# Substitutions in a minibinder against a Rap1a domain protein

The target is the Rap1a immunity protein domain-containing protein from the Burkholderia cepacia complex.

Target sequence: MIAKRLAVGAALLLSSVCSHADITVGTFKKTDHTNFTLLSNIGGIGIGIEWANTALSVRGQPPLFCPPPKLATNAANNISMLETYISAHQSKDDLPIGLILLQAYIETFPCN

Starting binder sequence: MSEEEKKRNKKLALEYINELKELSDKSKQKLIEMAKKGEKKEKIAEFLAKYLIKAQELFEKYQKKHNQ

All structures and binding effects here, however plausible, are computed rather than measured.

## Round 1: K28T+Y51F

Relative to the starting design, the initial reference, K28T+Y51F is predicted to disfavor complex formation. Binder Lys28, in helix 1, forms a salt bridge with target Glu50 and lies against target Trp51 and Thr54. Binder Tyr51, in helix 2, hydrogen-bonds to that tryptophan. The variant has no reliable pose, so the lost charge and hydroxyl are only possible causes.

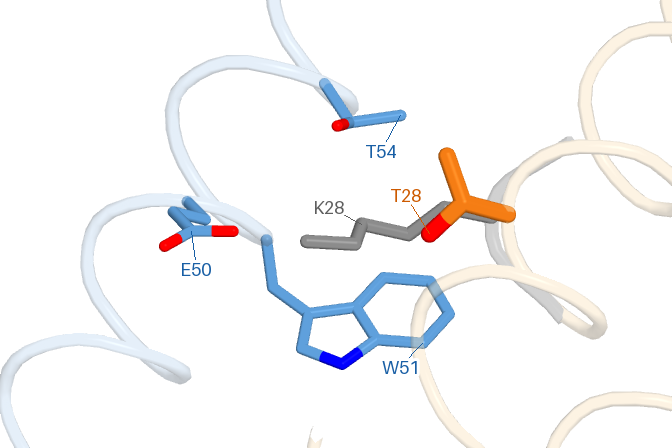
K28T overlaid on the reference pose, with the old side chain gray, the new one orange, and target Glu50, Trp51 and Thr54 blue. Throughout, dashed lines are the polar contacts of just the one model drawn; a bond that most other predictions lack is treated as absent in the text.

## Round 2: K21F

With K21F, the predicted affinity falls. Binder Lys21, in helix 1, also pairs with target Glu50. Phenylalanine cannot form this salt bridge, which may be why the binder is no longer placed with confidence.

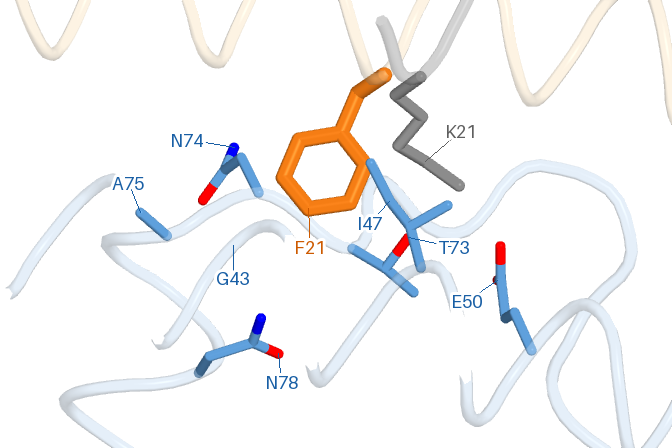
K21F with target Ile47, Glu50 and Thr73.

## Round 3: K28I+L48M

Under K28I+L48M, the interface is expected to weaken. Binder Lys28 and Leu48 contact target Trp51 from different helices. Both replacements are hydrophobic, but isoleucine gives up the charge that pairs with target Glu50, and methionine is more flexible than leucine. The new contacts are uncertain, and the effects cannot be separated.

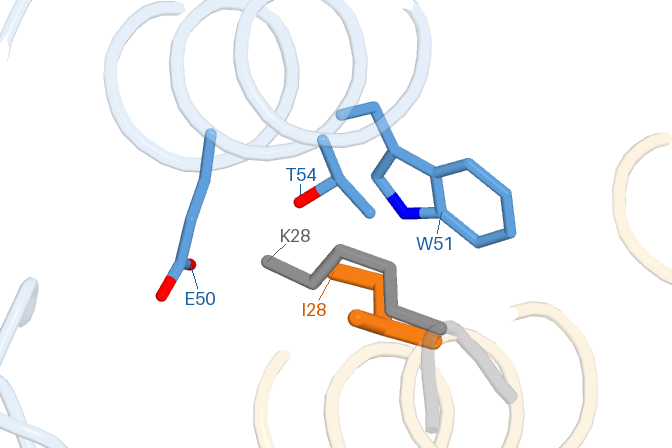
K28I with target Glu50, Trp51 and Thr54.

## Round 4: I17M+L20M

Applied to the reference, I17M+L20M disfavors predicted binding. Midway along helix 1, binder Ile17 covers target Ser40, Gly43, Asn74 and Ala75, while binder Leu20 meets target Ile47. No dependable pose emerges. Branched side chains may fit this surface better than flexible methionines.

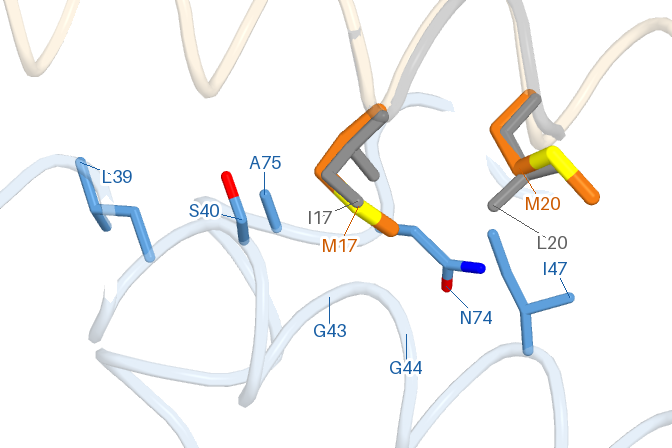
I17M+L20M overlaid on the reference pose, with target Ser40, Gly43 and Ile47.

## Round 5: I17N

Relative to the reference, I17N seems to disfavor the modelled complex, leaving its geometry unclear. Polar asparagine probably replaces isoleucine poorly against target Gly43 and Ala75, where burying an amide would cost hydrogen bonds to water.

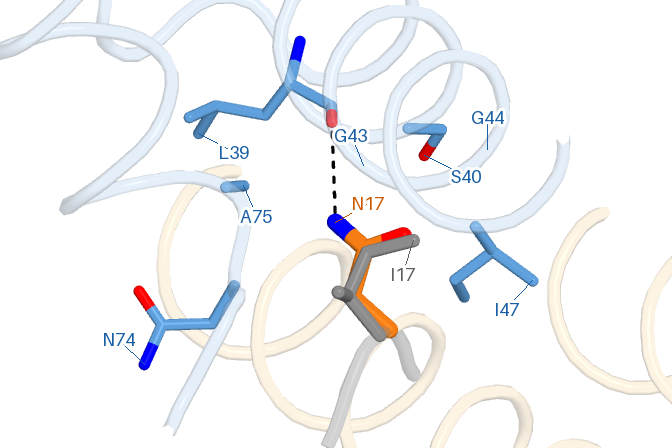
I17N with target Ser40, Gly43, Asn74 and Ala75.

## Round 6: L31Q

With L31Q, the computed affinity falls. Binder Leu31, in helix 1, only grazes target Trp51 and Val58, and the variant cannot be positioned reliably. These contacts explain little, though leucine may support the binder's own fold.

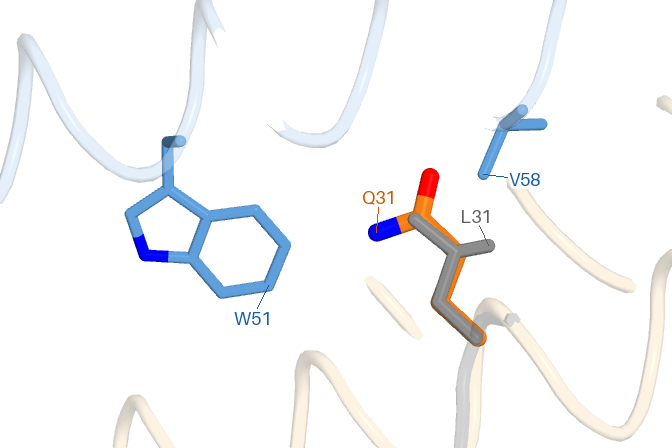
L31Q overlaid on the reference pose, with target Trp51 and Val58.

## Round 7: Y51F

Under Y51F alone, the interface is predicted to weaken, and the pose becomes uncertain. Phenylalanine keeps the ring that binder Tyr51 rests against target Trp51 but lacks the hydroxyl, suggesting that the hydrogen bond matters.

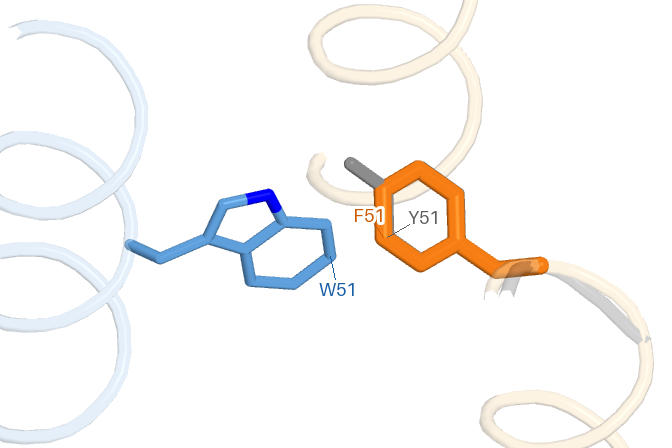
Y51F overlaid on the reference pose, with target Trp51.

## Round 8: A13W

Applied to the reference, A13W is expected to disfavor binding. Binder Ala13, in helix 1, tucks its methyl group against target Phe36 and Leu39. The variant finds no convincing placement, plausibly because an indole ring needs more room.

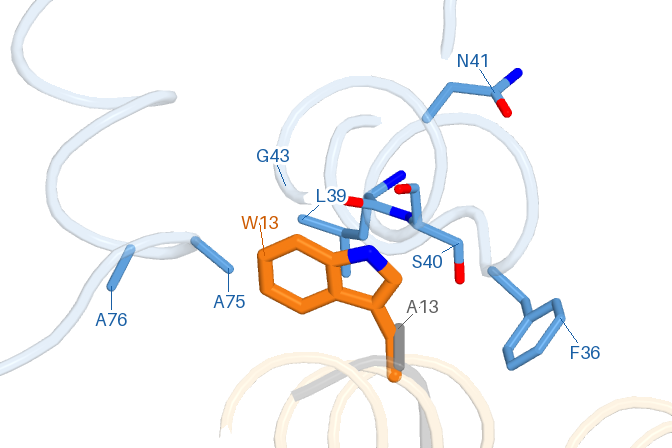
A13W overlaid on the reference pose, with target Phe36, Leu39 and Ser40.

## Round 9: A13S+H66M

Relative to the reference, A13S+H66M is computed to disfavor complex formation. Binder Ala13 and His66, the latter late in helix 2, both touch target Phe36. Serine adds polarity at a nonpolar patch and methionine removes a ring. With the new contacts unresolved, either could be responsible.

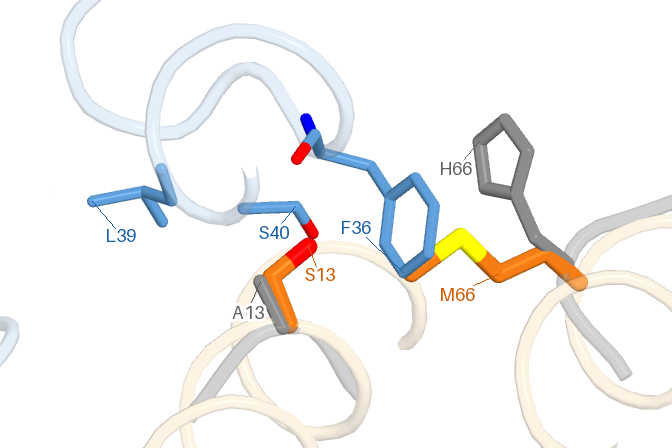
A13S+H66M overlaid on the reference pose, with target Phe36, Leu39 and Ser40.

## Round 10: A13Y+S24T

With A13Y+S24T, the predicted affinity drops, and no trustworthy pose results. Tyrosine may crowd target Phe36 and Leu39, as proposed for tryptophan. Binder Ser24 only brushes target Ile47 and Trp51, but threonine's extra methyl could also contribute.

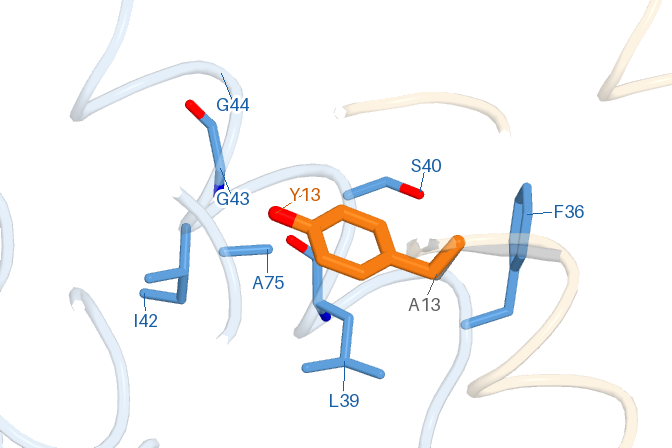
A13Y overlaid on the reference pose, with target Phe36, Leu39 and Ser40.

## Round 11: K28R+I53A

Under K28R+I53A, the modelled interface becomes much stronger, and this variant becomes the reference. Binder Arg28 keeps the salt bridge to target Glu50 and the contacts with target Trp51 and Thr54. It adds packing against that glutamate and a hydrogen bond to the threonine, as suits its broad guanidinium group. Binder position 53, in helix 2, makes no lasting target contact before or after. Arginine is the more visible explanation, but an indirect benefit from alanine remains possible.

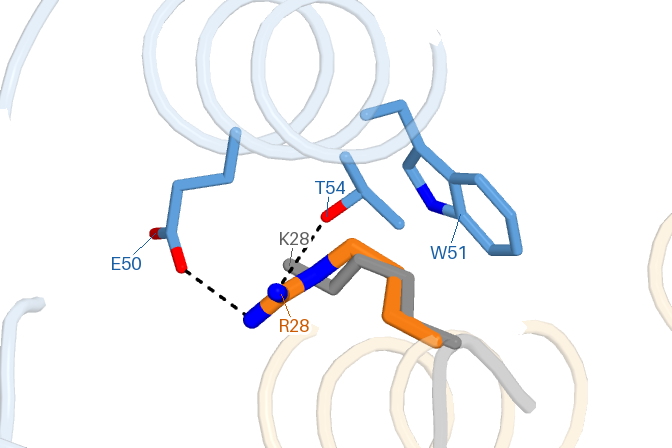
K28R with target Glu50, Trp51 and Thr54.

## Round 12: D25I

Applied to the new reference, D25I disfavors predicted binding. Binder Asp25, in helix 1, sits near the like charge of target Glu50, so removing it might seem helpful. However, isoleucine gains no stable contact, and binder Lys21 loses a hydrogen bond to target Thr73. The aspartate may help orient that lysine, one turn away.

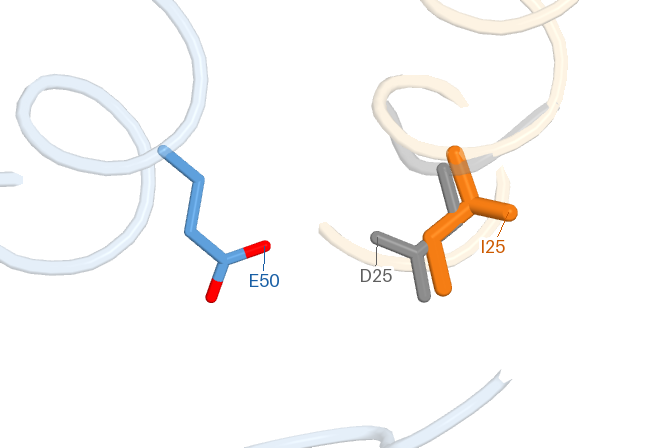
D25I with target Glu50.

## Round 13: R28S

Relative to the reference, R28S is predicted to strongly disfavor complex formation. Serine still touches target Trp51 and Thr54, but arginine's salt bridge and hydrogen bond disappear. Target Trp51 also loses a hydrogen bond with binder Ser24 and contact with binder Leu48. The long, charged side chain thus appears to stabilize neighboring contacts too.

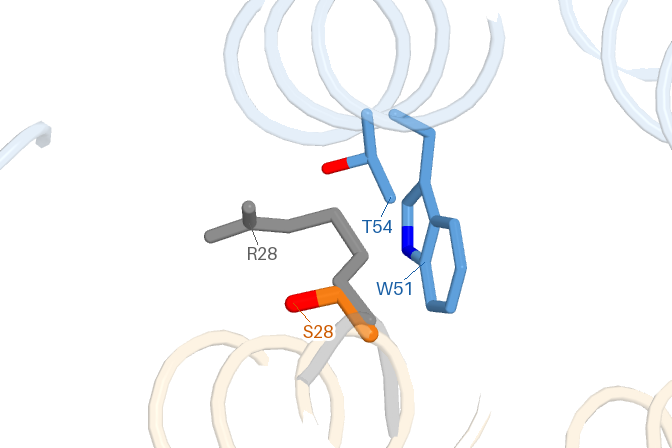
R28S with target Trp51 and Thr54, the old binder overlaid on the new pose.

## Round 14: L14Y

With L14Y, the predicted affinity rises, and the substitution joins the reference. Binder Leu14, in helix 1, scarcely reaches target Ala75 and Ala76, whereas tyrosine lies against both and against target Leu39. The larger ring probably covers nonpolar surface that leucine leaves open.

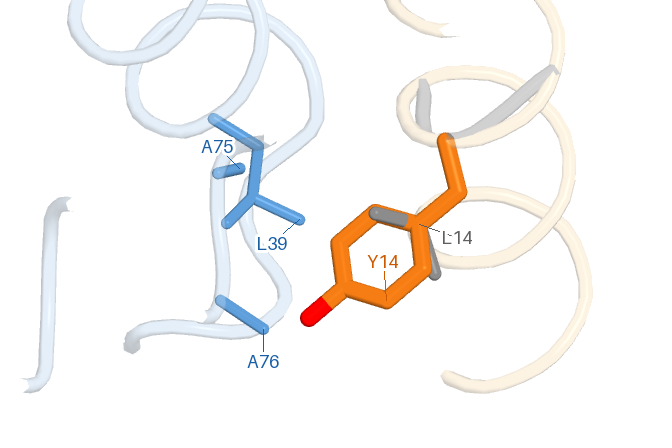
L14Y with target Leu39, Ala75 and Ala76, the old binder overlaid on the new pose.

## Round 15: R28K+H66E

Under R28K+H66E, the interface is expected to become much weaker, with no well-defined pose. Lysine retains the charge but may not reproduce arginine's hydrogen bond to target Thr54. Glutamate puts a charge where binder His66 meets hydrophobic target Phe36. Either could account for the loss.

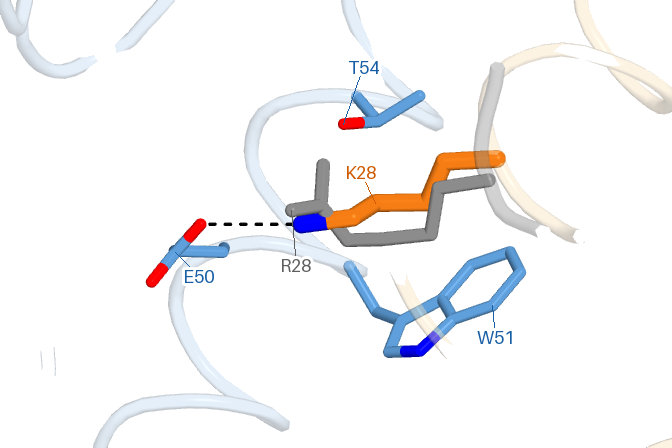
R28K with target Glu50, Trp51 and Thr54.

## Round 16: K6I+N9L

Applied to the reference, K6I+N9L strongly disfavors computed binding. Early in helix 1, binder Lys6 forms a salt bridge with target Asp32, while binder Asn9 skims target Thr34 and Phe36. Losing the charge pair is a plausible cause, although the pose is unreliable and neither substitution is tested alone.

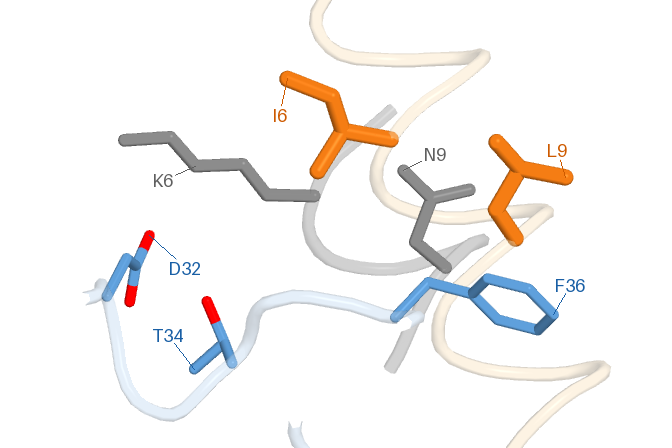
K6I+N9L with target Asp32, Thr34 and Phe36.

## Round 17: K10Q+I32K

Relative to the reference, K10Q+I32K is predicted to favor complex formation, and both substitutions are carried forward. In helix 1, binder Gln10 contacts target Thr34 and Leu39, and binder Lys32 contacts target Thr54, just as their predecessors do. The contacts do not explain the gain.

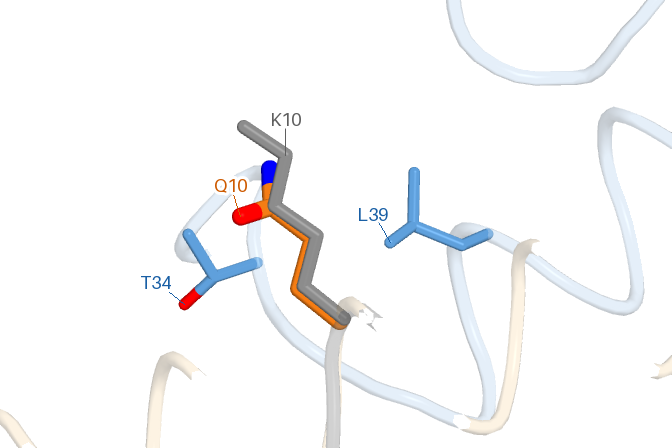
K10Q with target Thr34 and Leu39.

## Round 18: L12A+K21Q

With L12A+K21Q, the predicted affinity falls sharply. Shortening binder Leu12 removes its contact with target Phe36. Binder Gln21 touches target Ile47 and Thr73 but lacks lysine's salt bridge to target Glu50. The binder also shifts: its Lys6 parts from target Asp32, and its Gln10 moves from target Thr34 and Leu39 to Phe36 and Thr37. Either original residue may help hold helix 1 in register.

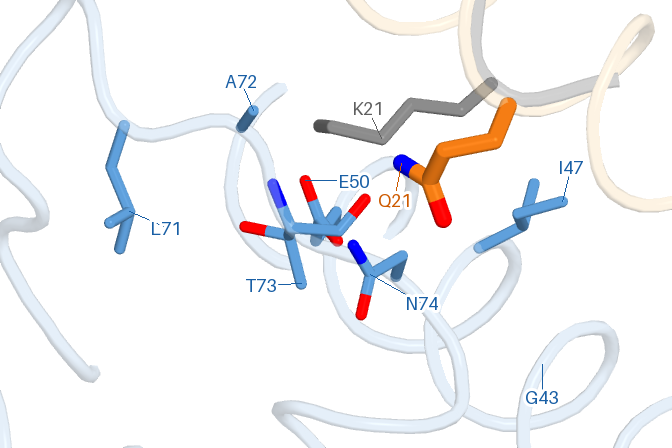
K21Q with target Ile47, Glu50, Ala72 and Thr73.

## Round 19: L12F+A13K

Under L12F+A13K, the computed interface becomes much weaker. Both binder positions lose target Phe36, and the new lysine also leaves target Leu39, meeting Ser40 instead. The pose moves, bringing binder Lys11 and Tyr14 onto target Phe36 and breaking the salt bridge to target Asp32. Crowding at position 13 would fit earlier rounds, though phenylalanine may contribute.

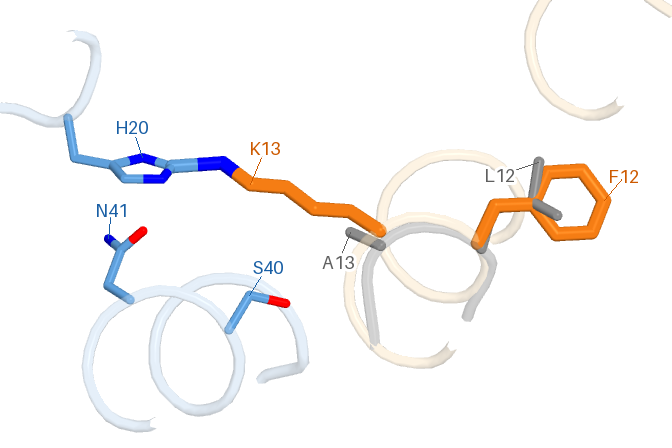
L12F+A13K with target His20, Ser40 and Asn41, the old binder overlaid on the new pose.

## The final design

The best design carries K10Q+L14Y+K28R+I32K+I53A. It is predicted to bind far better than the start, with a confidently modelled interface.

Final sequence: MSEEEKKRNQKLAYEYINELKELSDKSRQKLKEMAKKGEKKEKIAEFLAKYLAKAQELFEKYQKKHNQ

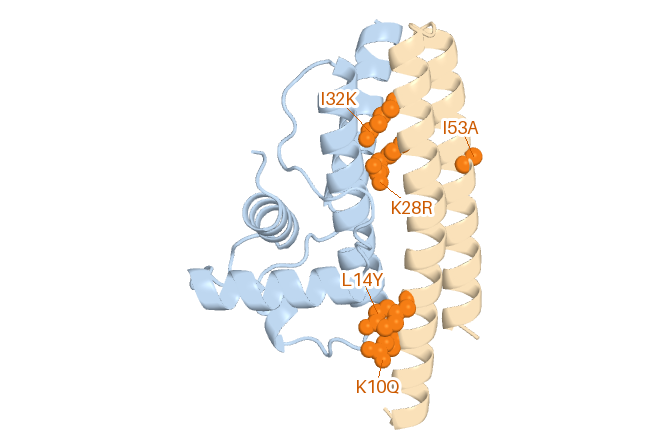
The final complex, with the target pale blue, the binder pale orange and the substituted side chains as orange spheres.

## What this target wants

The predictions favor a binder whose first helix carries most of the interface, with positive side chains facing the target's acids. Binder Lys6 pairs with target Asp32, and binder Lys21 and Arg28 pair with target Glu50. Arginine at 28 does far better than serine, while its advantage over lysine is seen only in paired substitutions.

Between these charges, the predictions favor a close nonpolar fit: binder Leu12 and a small Ala13 against target Phe36, an aromatic Tyr14 over target Leu39, Ala75 and Ala76, and branched Ile17 and Leu20 along target Gly43 and Ile47. From helix 2, binder Tyr51, with its hydroxyl, and Leu48 meet target Trp51, while binder His66 meets target Phe36.

In the binder, the predictions argue against bulk at 13, polar amides at 17 or 31, and removing the salt-bridging charges. They also discourage judging a residue by its target contacts alone, since binder Asp25 outperforms isoleucine despite facing a like charge.